Biochemist: What is the target, and where does the binder sit?

Structural biologist: It is a nucleotidyltransferase, or possibly one domain of it. A helical minibinder of 65 residues lies against a helix-loop-helix stretch that mixes basic and hydrophobic side chains. All structures and binding effects here are computed estimates that experiments would have to confirm.

Biochemist: The target sequence is: MIPYAHLKVLRKLYERLKDSNVNWVVTGSLGFALQGVPVEPHDIDIQTDKEGAYEIERLFSEFVVEPVRFKESEIIRSHFGVLTIDGIKVEIMGDIQKKVEGKWEPPVDINRYKRFVQIEGMKIPVLDLEYEYQAYLKLGRIKKAEMLKKFLEQREK

The starting binder is: NSDDSLYDLDAAAEDTEEILQEILDLKAAGDIAGAREKFDLFNQGYNSIITRRFRARMDEAMADL

Modelled complex:
Amino acid sequence: MIPYAHLKVLRKLYERLKDSNVNWVVTGSLGFALQGVPVEPHDIDIQTDKEGAYEIERLFSEFVVEPVRFKESEIIRSHFGVLTIDGIKVEIMGDIQKKVEGKWEPPVDINRYKRFVQIEGMKIPVLDLEYEYQAYLKLGRIKKAEMLKKFLEQREK
Amino acid sequence: NSDDSLYDLDAAAEDTEEILQEILDLKAAGDIAGAREKFDLFNQGYNSIITRRFRARMDEAMADL
Repeated sequence: MIPYAHLKVLRKLYERLKDSNVNWVVTGSLGFALQGVPVEPHDIDIQTDKEGAYEIERLFSEFVVEPVRFKESEIIRSHFGVLTIDGIKVEIMGDIQKKVEGKWEPPVDINRYKRFVQIEGMKIPVLDLEYEYQAYLKLGRIKKAEMLKKFLEQREK
Repeated sequence: NSDDSLYDLDAAAEDTEEILQEILDLKAAGDIAGAREKFDLFNQGYNSIITRRFRARMDEAMADL
């Protein structure tokens, strides 16, 4: 069950993005929950390309708390920004890359891994759960990976 | 405030600590197949910082199997 507060924020995102040229997907706990994983959503996480990150910043300028800029940590880098919409944090990651075995992978191919969920009259783009499972393994988030693996195995039954 | 910051490494360490404890609990309960499954999951992780931090403890947990 998606909390009403998250659905309200998701609708604001959807309504401004559906008629734009932004290539986006919902990832993380909300993306999991939208795909039927029994988890509580936390932040709203959006993956997009570089151009999409800056366009989201422009389209949602009244909600920006951290302007989009390139950020790099030890294992992840992206064109990163933060919105707050109705008390919920929305993180934007443009051209996210993971460092695997000492090398930066190419940015995620969103179109390859995009899936759609119909909810409350919205067609929400989400990131494929099998891809997310592999991504969490690459990041060392092995409990999160285990949780996704178990769900994916149960769904196959 | 990024999910890819220092907190991501802390979260990965917390995840791995939980897996290690589950291995020990499964061994104590006699569920060796379950313990091996968790160990294999740890070995599939690519984050070399976390893997190195936990390598000795994971190997010791599995040493008598």

Residues numbered above 65 are therefore the target's, and lower ones are the binder's unless we say otherwise. What happens in the first round, D4T/S5E/D15Y?

Structural biologist: D4 and S5 have no stable contacts, while D15, in the first helix, forms a salt bridge with target R141 and a hydrogen bond to the K143 backbone. The variant is predicted to bind far worse. The model cannot place it reliably. Losing the carboxylate at 15 is a plausible cause, though the three mutations cannot be separated.

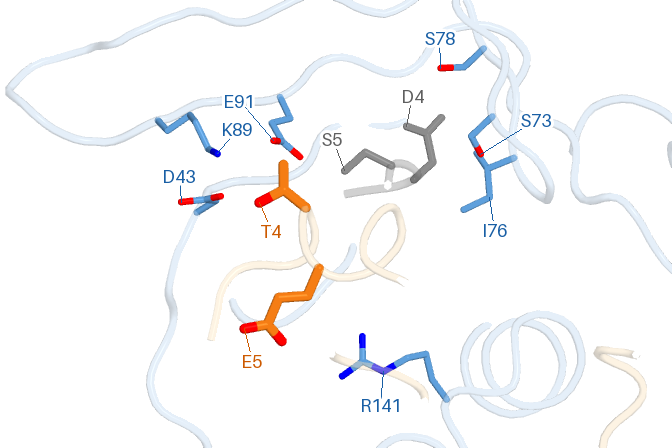
D4T/S5E is overlaid on the earlier pose near target D43, E91 and R141, with old side chains gray, new ones orange and target residues blue. The close-ups each come from a single predicted structure, whose polar contacts are dashed; the discussion ignores those that don't recur across predictions.

Biochemist: What about S2P/L9E/D15E?

Structural biologist: S2 grazes target F80 and E91, L9 grazes E74 and I75, and D15 holds R141 and K143. The modelled interface improves, making this the current lead. P2 and E9 have no lasting partners, but E15 keeps the salt bridge and hydrogen-bonds to the backbone of I142, K143 and K144. Its extra methylene probably helps it reach the exposed amides where that target helix begins.

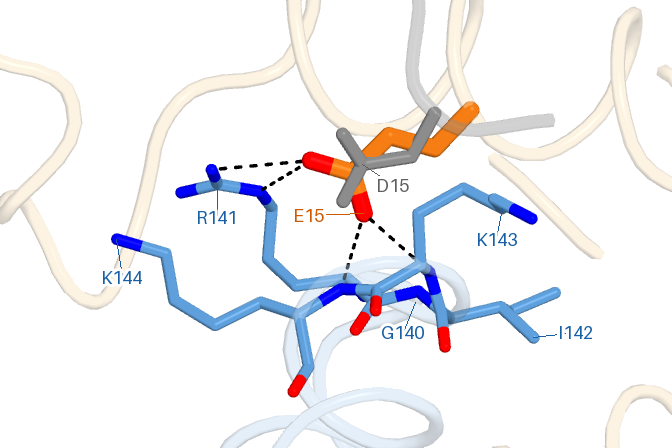
D15E is shown with target residues G140 through K144.

Biochemist: How does Y46W/N47Y fare on that lead?

Structural biologist: Both sit in the loop after the binder's second helix. Y46 rests on target V100 and E101, N47 on I75 and L139, and both make backbone hydrogen bonds with K138. The calculation disfavors the pair. Neither new ring keeps a steady contact, suggesting that this much bulk fits the loop poorly.

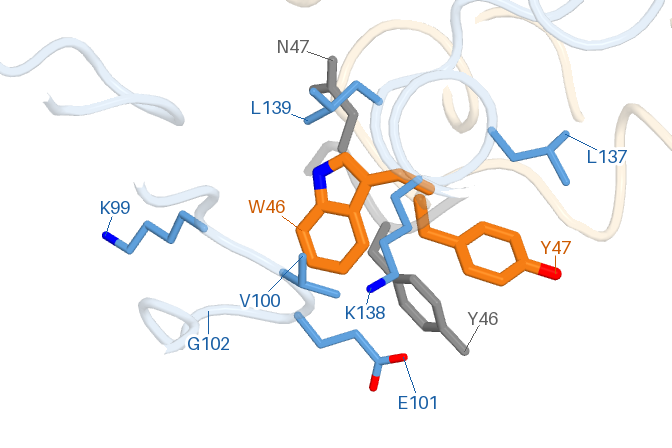
Y46W/N47Y appears beside target V100, E101, K138 and L139.

Biochemist: And A12W/E18Q/N47I?

Structural biologist: In the first helix, A12 touches target G140 and E18 touches K143, while N47 bonds to K138 and L139. Predicted binding is about the same, so the lead stays. W12 adds contacts with I75 and R141, but Q18 loosens and I47 disengages. Gains and losses may cancel.

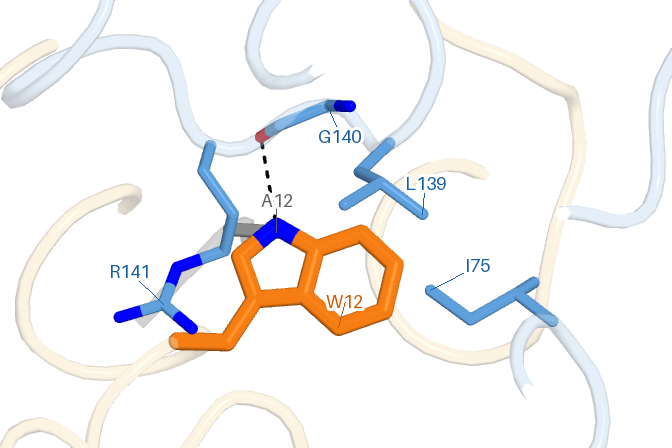
A12W is drawn with target I75, G140 and R141.

Biochemist: What does L6Y/I19S/Q44V do?

Structural biologist: L6 lies against target I76, I19 against I142 and K143, and Q44 against L137. This design is less likely to bind, by the model. Y6 hydrogen-bonds to target Q47 and V44 still meets L137, but S19 hardly reaches I142, and N47 loses its hydrogen bonds. Reduced hydrophobic cover over I142 may contribute.

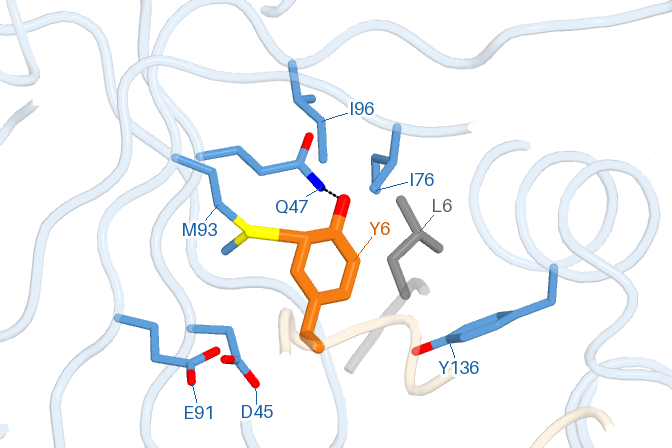
L6Y is shown near target Q47, I76 and I96.

Biochemist: What comes of E15L/S48L?

Structural biologist: E15 engages R141 and the adjoining backbone, and loop residue S48 hydrogen-bonds to target E74. The modelled interface deteriorates. L15 only touches K143, and L48 skims I75. Leucine side chains cannot make those polar bonds, which likely explains it.

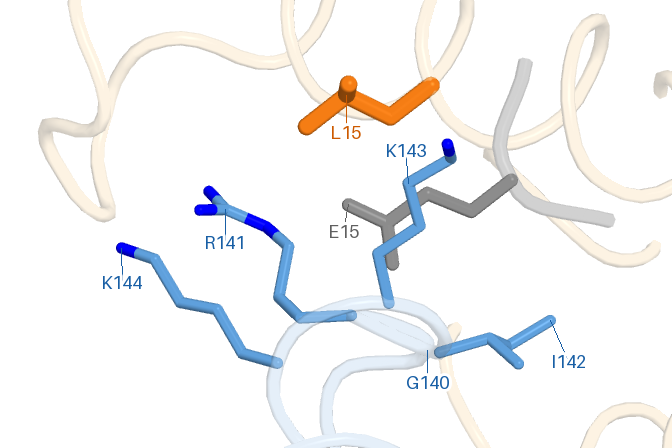
E15L appears with target R141, I142, K143 and K144.

Biochemist: How about L41F/N47W?

Structural biologist: L41, in the second helix, contacts target L137, I142 and E146, while N47 meets I75, K138 and L139. Binding is predicted to be worse. F41 spreads to Y133, A145 and K149, but W47 finds no partner. The lost loop contacts could be responsible, as could the larger ring at 41.

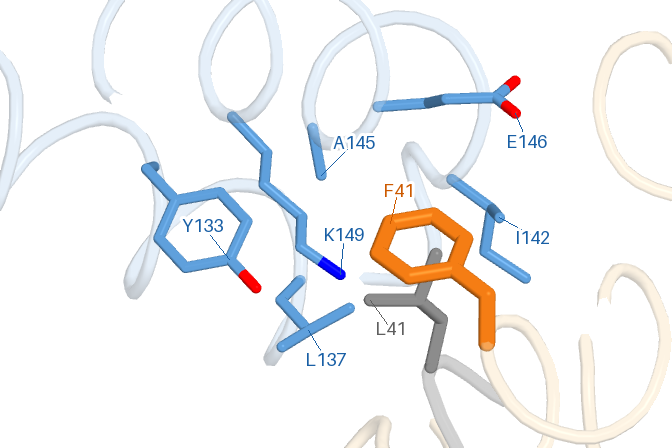
L41F is drawn among target Y133, I142, E146 and K149.

Biochemist: And N1Q/A11E?

Structural biologist: N1 has no steady partner, and A11, in the first helix, leans on target R141. The calculation favors this variant, which becomes the current lead. Q1 stays free, while E11 adds a salt bridge to R141. That pairing probably drives the gain, even though N47 loses its backbone bonds.

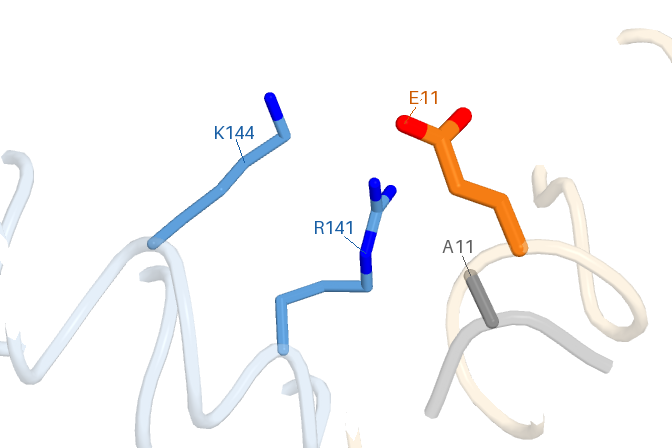
A11E is shown with target R141 and K144.

Biochemist: What happens with P2S/E11A/E15D?

Structural biologist: P2 is unengaged, while both glutamates pair with R141. Restoring these starting residues makes binding less likely, by the model. The binder shifts and the bridge from position 11 disappears, although D15 keeps its bridge and backbone bonds. This fits a preference for two acids around R141.

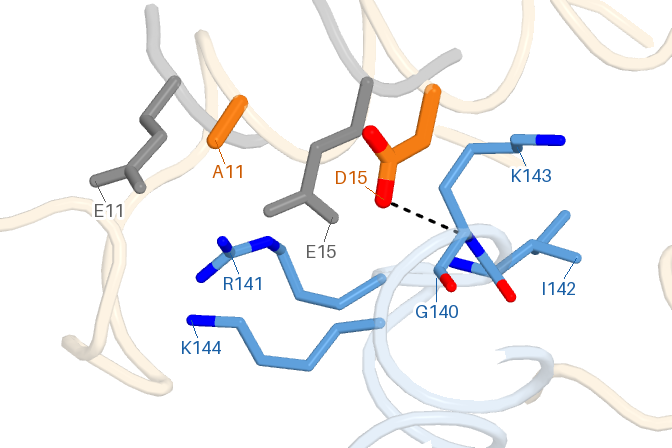
E11A/E15D appears beside target R141, I142 and K143.

Biochemist: What about L41F/I49S?

Structural biologist: In the current lead, L41 rests on target E146, and I49, in the third helix, on E74 and I75. The variant is predicted to bind worse. The pose moves, with F41 adding Y133, L137, I142 and A145, while S49 scarcely reaches E74. Either lost isoleucine packing or displacement by the ring could be the cost.

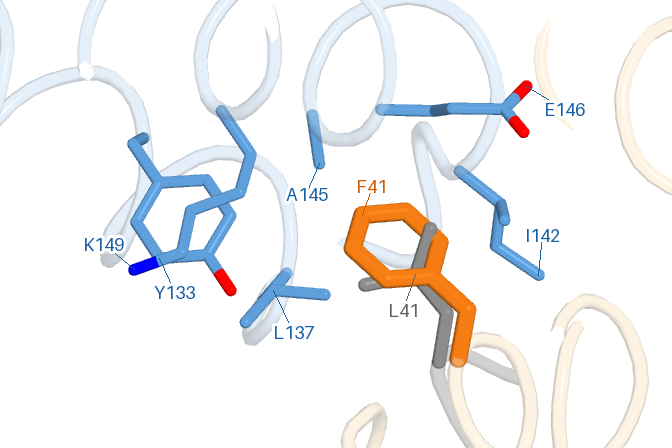
L41F is shown with target Y133, L137, I142 and E146.

Biochemist: And L41F/Y46P?

Structural biologist: L41 touches E146, and Y46 touches V100, E101 and K138. Here the modelled interface deteriorates. P46 keeps those partners and F41 gains several, but the binder moves and E15 loses its backbone hydrogen bonds. The ring may pry the first helix from its anchor.

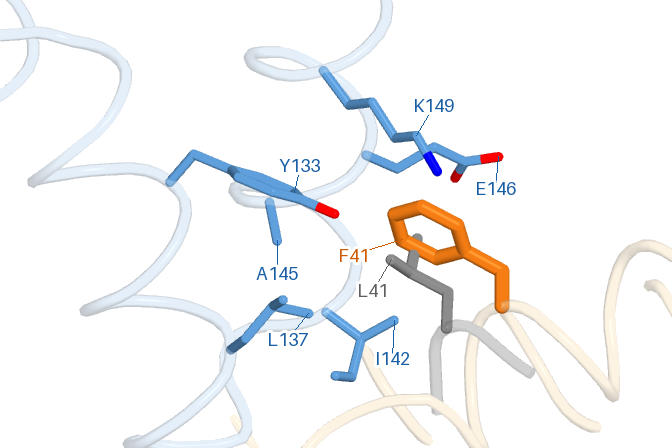
L41F appears among target Y133, A145, E146 and K149.

Biochemist: How does T16Q/L41F/I49S do?

Structural biologist: T16, in the first helix, brushes target G140 and I142; L41 meets E146, and I49 meets E74 and I75. The combination is disfavored by the calculation. Q16 hydrogen-bonds to the G140 backbone, S49 bonds to E74, and F41 packs broadly, while binder F42 leaves I142. These contacts do not clearly explain the result.

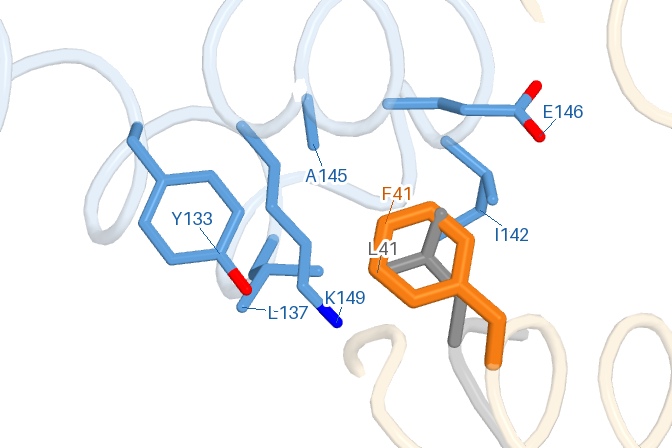
L41F is drawn with target L137, I142, A145 and E146.

Biochemist: What of E18D/L41F/Y46P?

Structural biologist: E18 lies on K143, L41 on E146, and Y46 on V100, E101 and K138. Predicted binding is worse. D18 gains a salt bridge with K143, but E15 again loses its backbone bonds, which the new ion pair apparently cannot make up for.

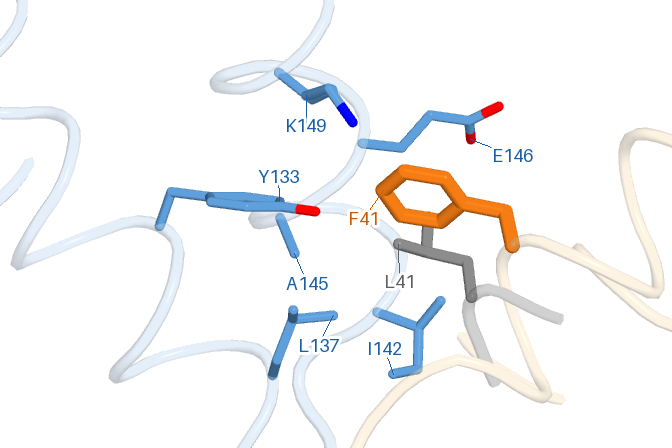
L41F is shown beside target Y133, I142 and K149.

Biochemist: And E11Y/L41F/I49S?

Structural biologist: E11 pairs with R141, L41 contacts E146, and I49 covers E74 and I75. By the model, this variant is less likely to bind. In a shifted pose, F41 adds I142 and K149, but Y11 only grazes R141 and S49 only grazes E74. The missing salt bridge probably contributes. Every design with F41 has been disfavored, though that mutation never appears alone.

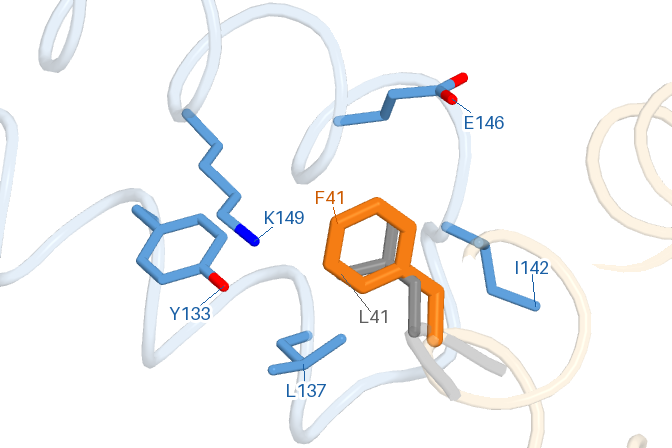
L41F appears with target I142, E146 and K149.

Biochemist: What does Q44M/G45M/Y46P do?

Structural biologist: Where the second helix runs into the loop, Q44 touches L137, G45 barely reaches L137 and K138, and Y46 rests on V100, E101 and K138. This design is predicted to bind better and becomes the current lead. The pose adjusts, M44 makes only light contact, and P46 keeps the tyrosine's partners. M45 now lies across L137, G140 and I142, plausibly covering a hydrophobic patch that glycine left open. Proline may also stiffen the loop.

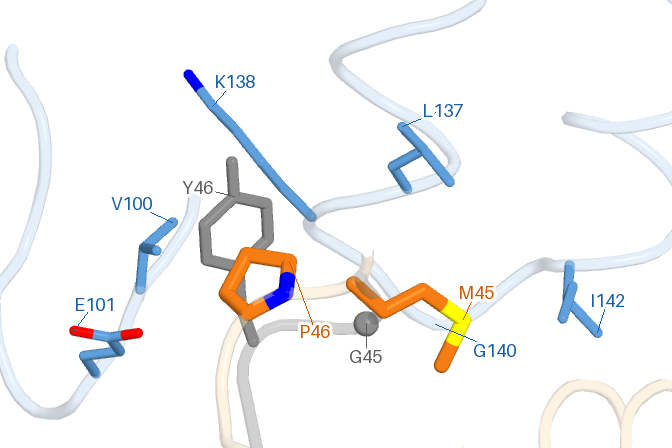
G45M/Y46P is shown with target V100, E101, L137, K138, G140 and I142.

Biochemist: How about E11A/E15D/M45G?

Structural biologist: The glutamates hold R141, E15 also bonds to the target backbone, and M45 covers that patch. The modelled interface deteriorates sharply. As the binder shifts, A11 has no salt bridge, D15 keeps its bridge but loses the backbone bonds, and G45 hardly touches L137. P46 also leaves V100 and E101. Weakening the polar and hydrophobic anchors together may explain the size of the drop.

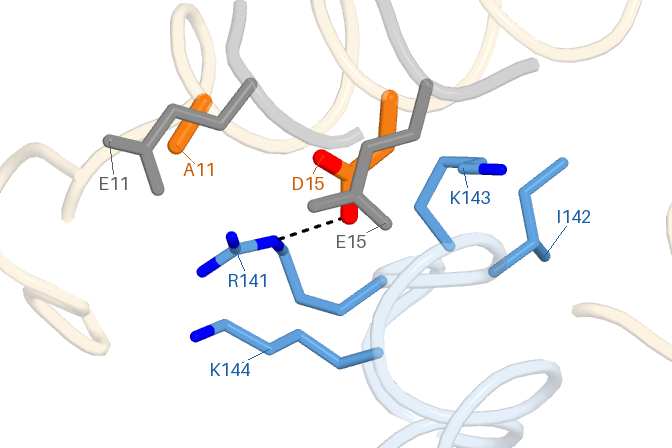
E11A/E15D is drawn with target residues R141 through K144.

Biochemist: And D3K/D8G/E15Q?

Structural biologist: Near the binder's amino terminus, D3 skims I76 and D8 skims R141, while E15 makes its salt bridge and backbone bonds. The calculation disfavors the change. K3 is unengaged and G8 remains marginal. Q15 keeps the hydrogen bonds but loses the bridge, suggesting that charge matters, though glycine could also weaken the first helix.

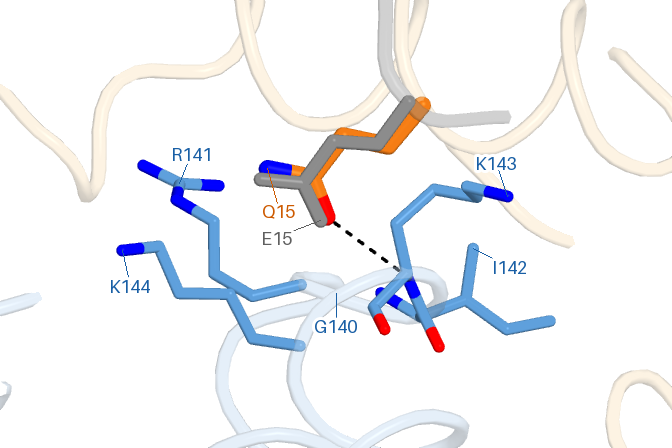
E15Q appears beside target R141, I142 and K143.

Biochemist: Which design comes out best overall?

Structural biologist: The one carrying N1Q/S2P/L9E/A11E/D15E/Q44M/G45M/Y46P. It is predicted to bind far better than the start, and its interface is modelled with confidence.

Its sequence is: QPDDSLYDEDEAAEETEEILQEILDLKAAGDIAGAREKFDLFNMMPNSIITRRFRARMDEAMADL

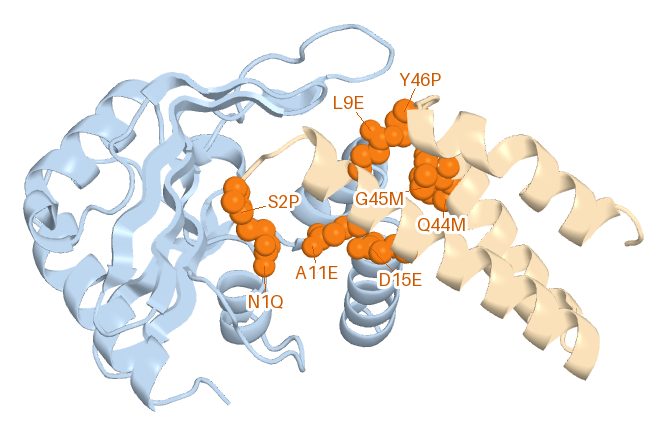
The whole final complex is shown with the target pale blue, the binder pale orange and side chains that differ from the start as orange spheres.

Biochemist: So what does this target want from a binder?

Structural biologist: The predictions favor glutamates at binder positions 11 and 15, both pairing with target R141, with E15 also reaching the backbone of I142 and K143. Beside them, the favored design covers target I142 with hydrophobic I19, L41, F42 and M45, with L41 and M45 extending to L137. Proline at 46 fits against V100, E101 and K138 in that setting. Binder E22 and K38 add salt bridges to K143 and E146, though neither is varied.

The calculations disfavor designs that remove the charge at 11 or 15, put serine at 19 or 49, bring large aromatics into 47, or enlarge 41 to phenylalanine. Because the mutations come in groups, each preference is an inference. Overall, the predictions favor added packing that leaves the glutamate anchor intact, and a side chain touching more of the target is not enough by itself.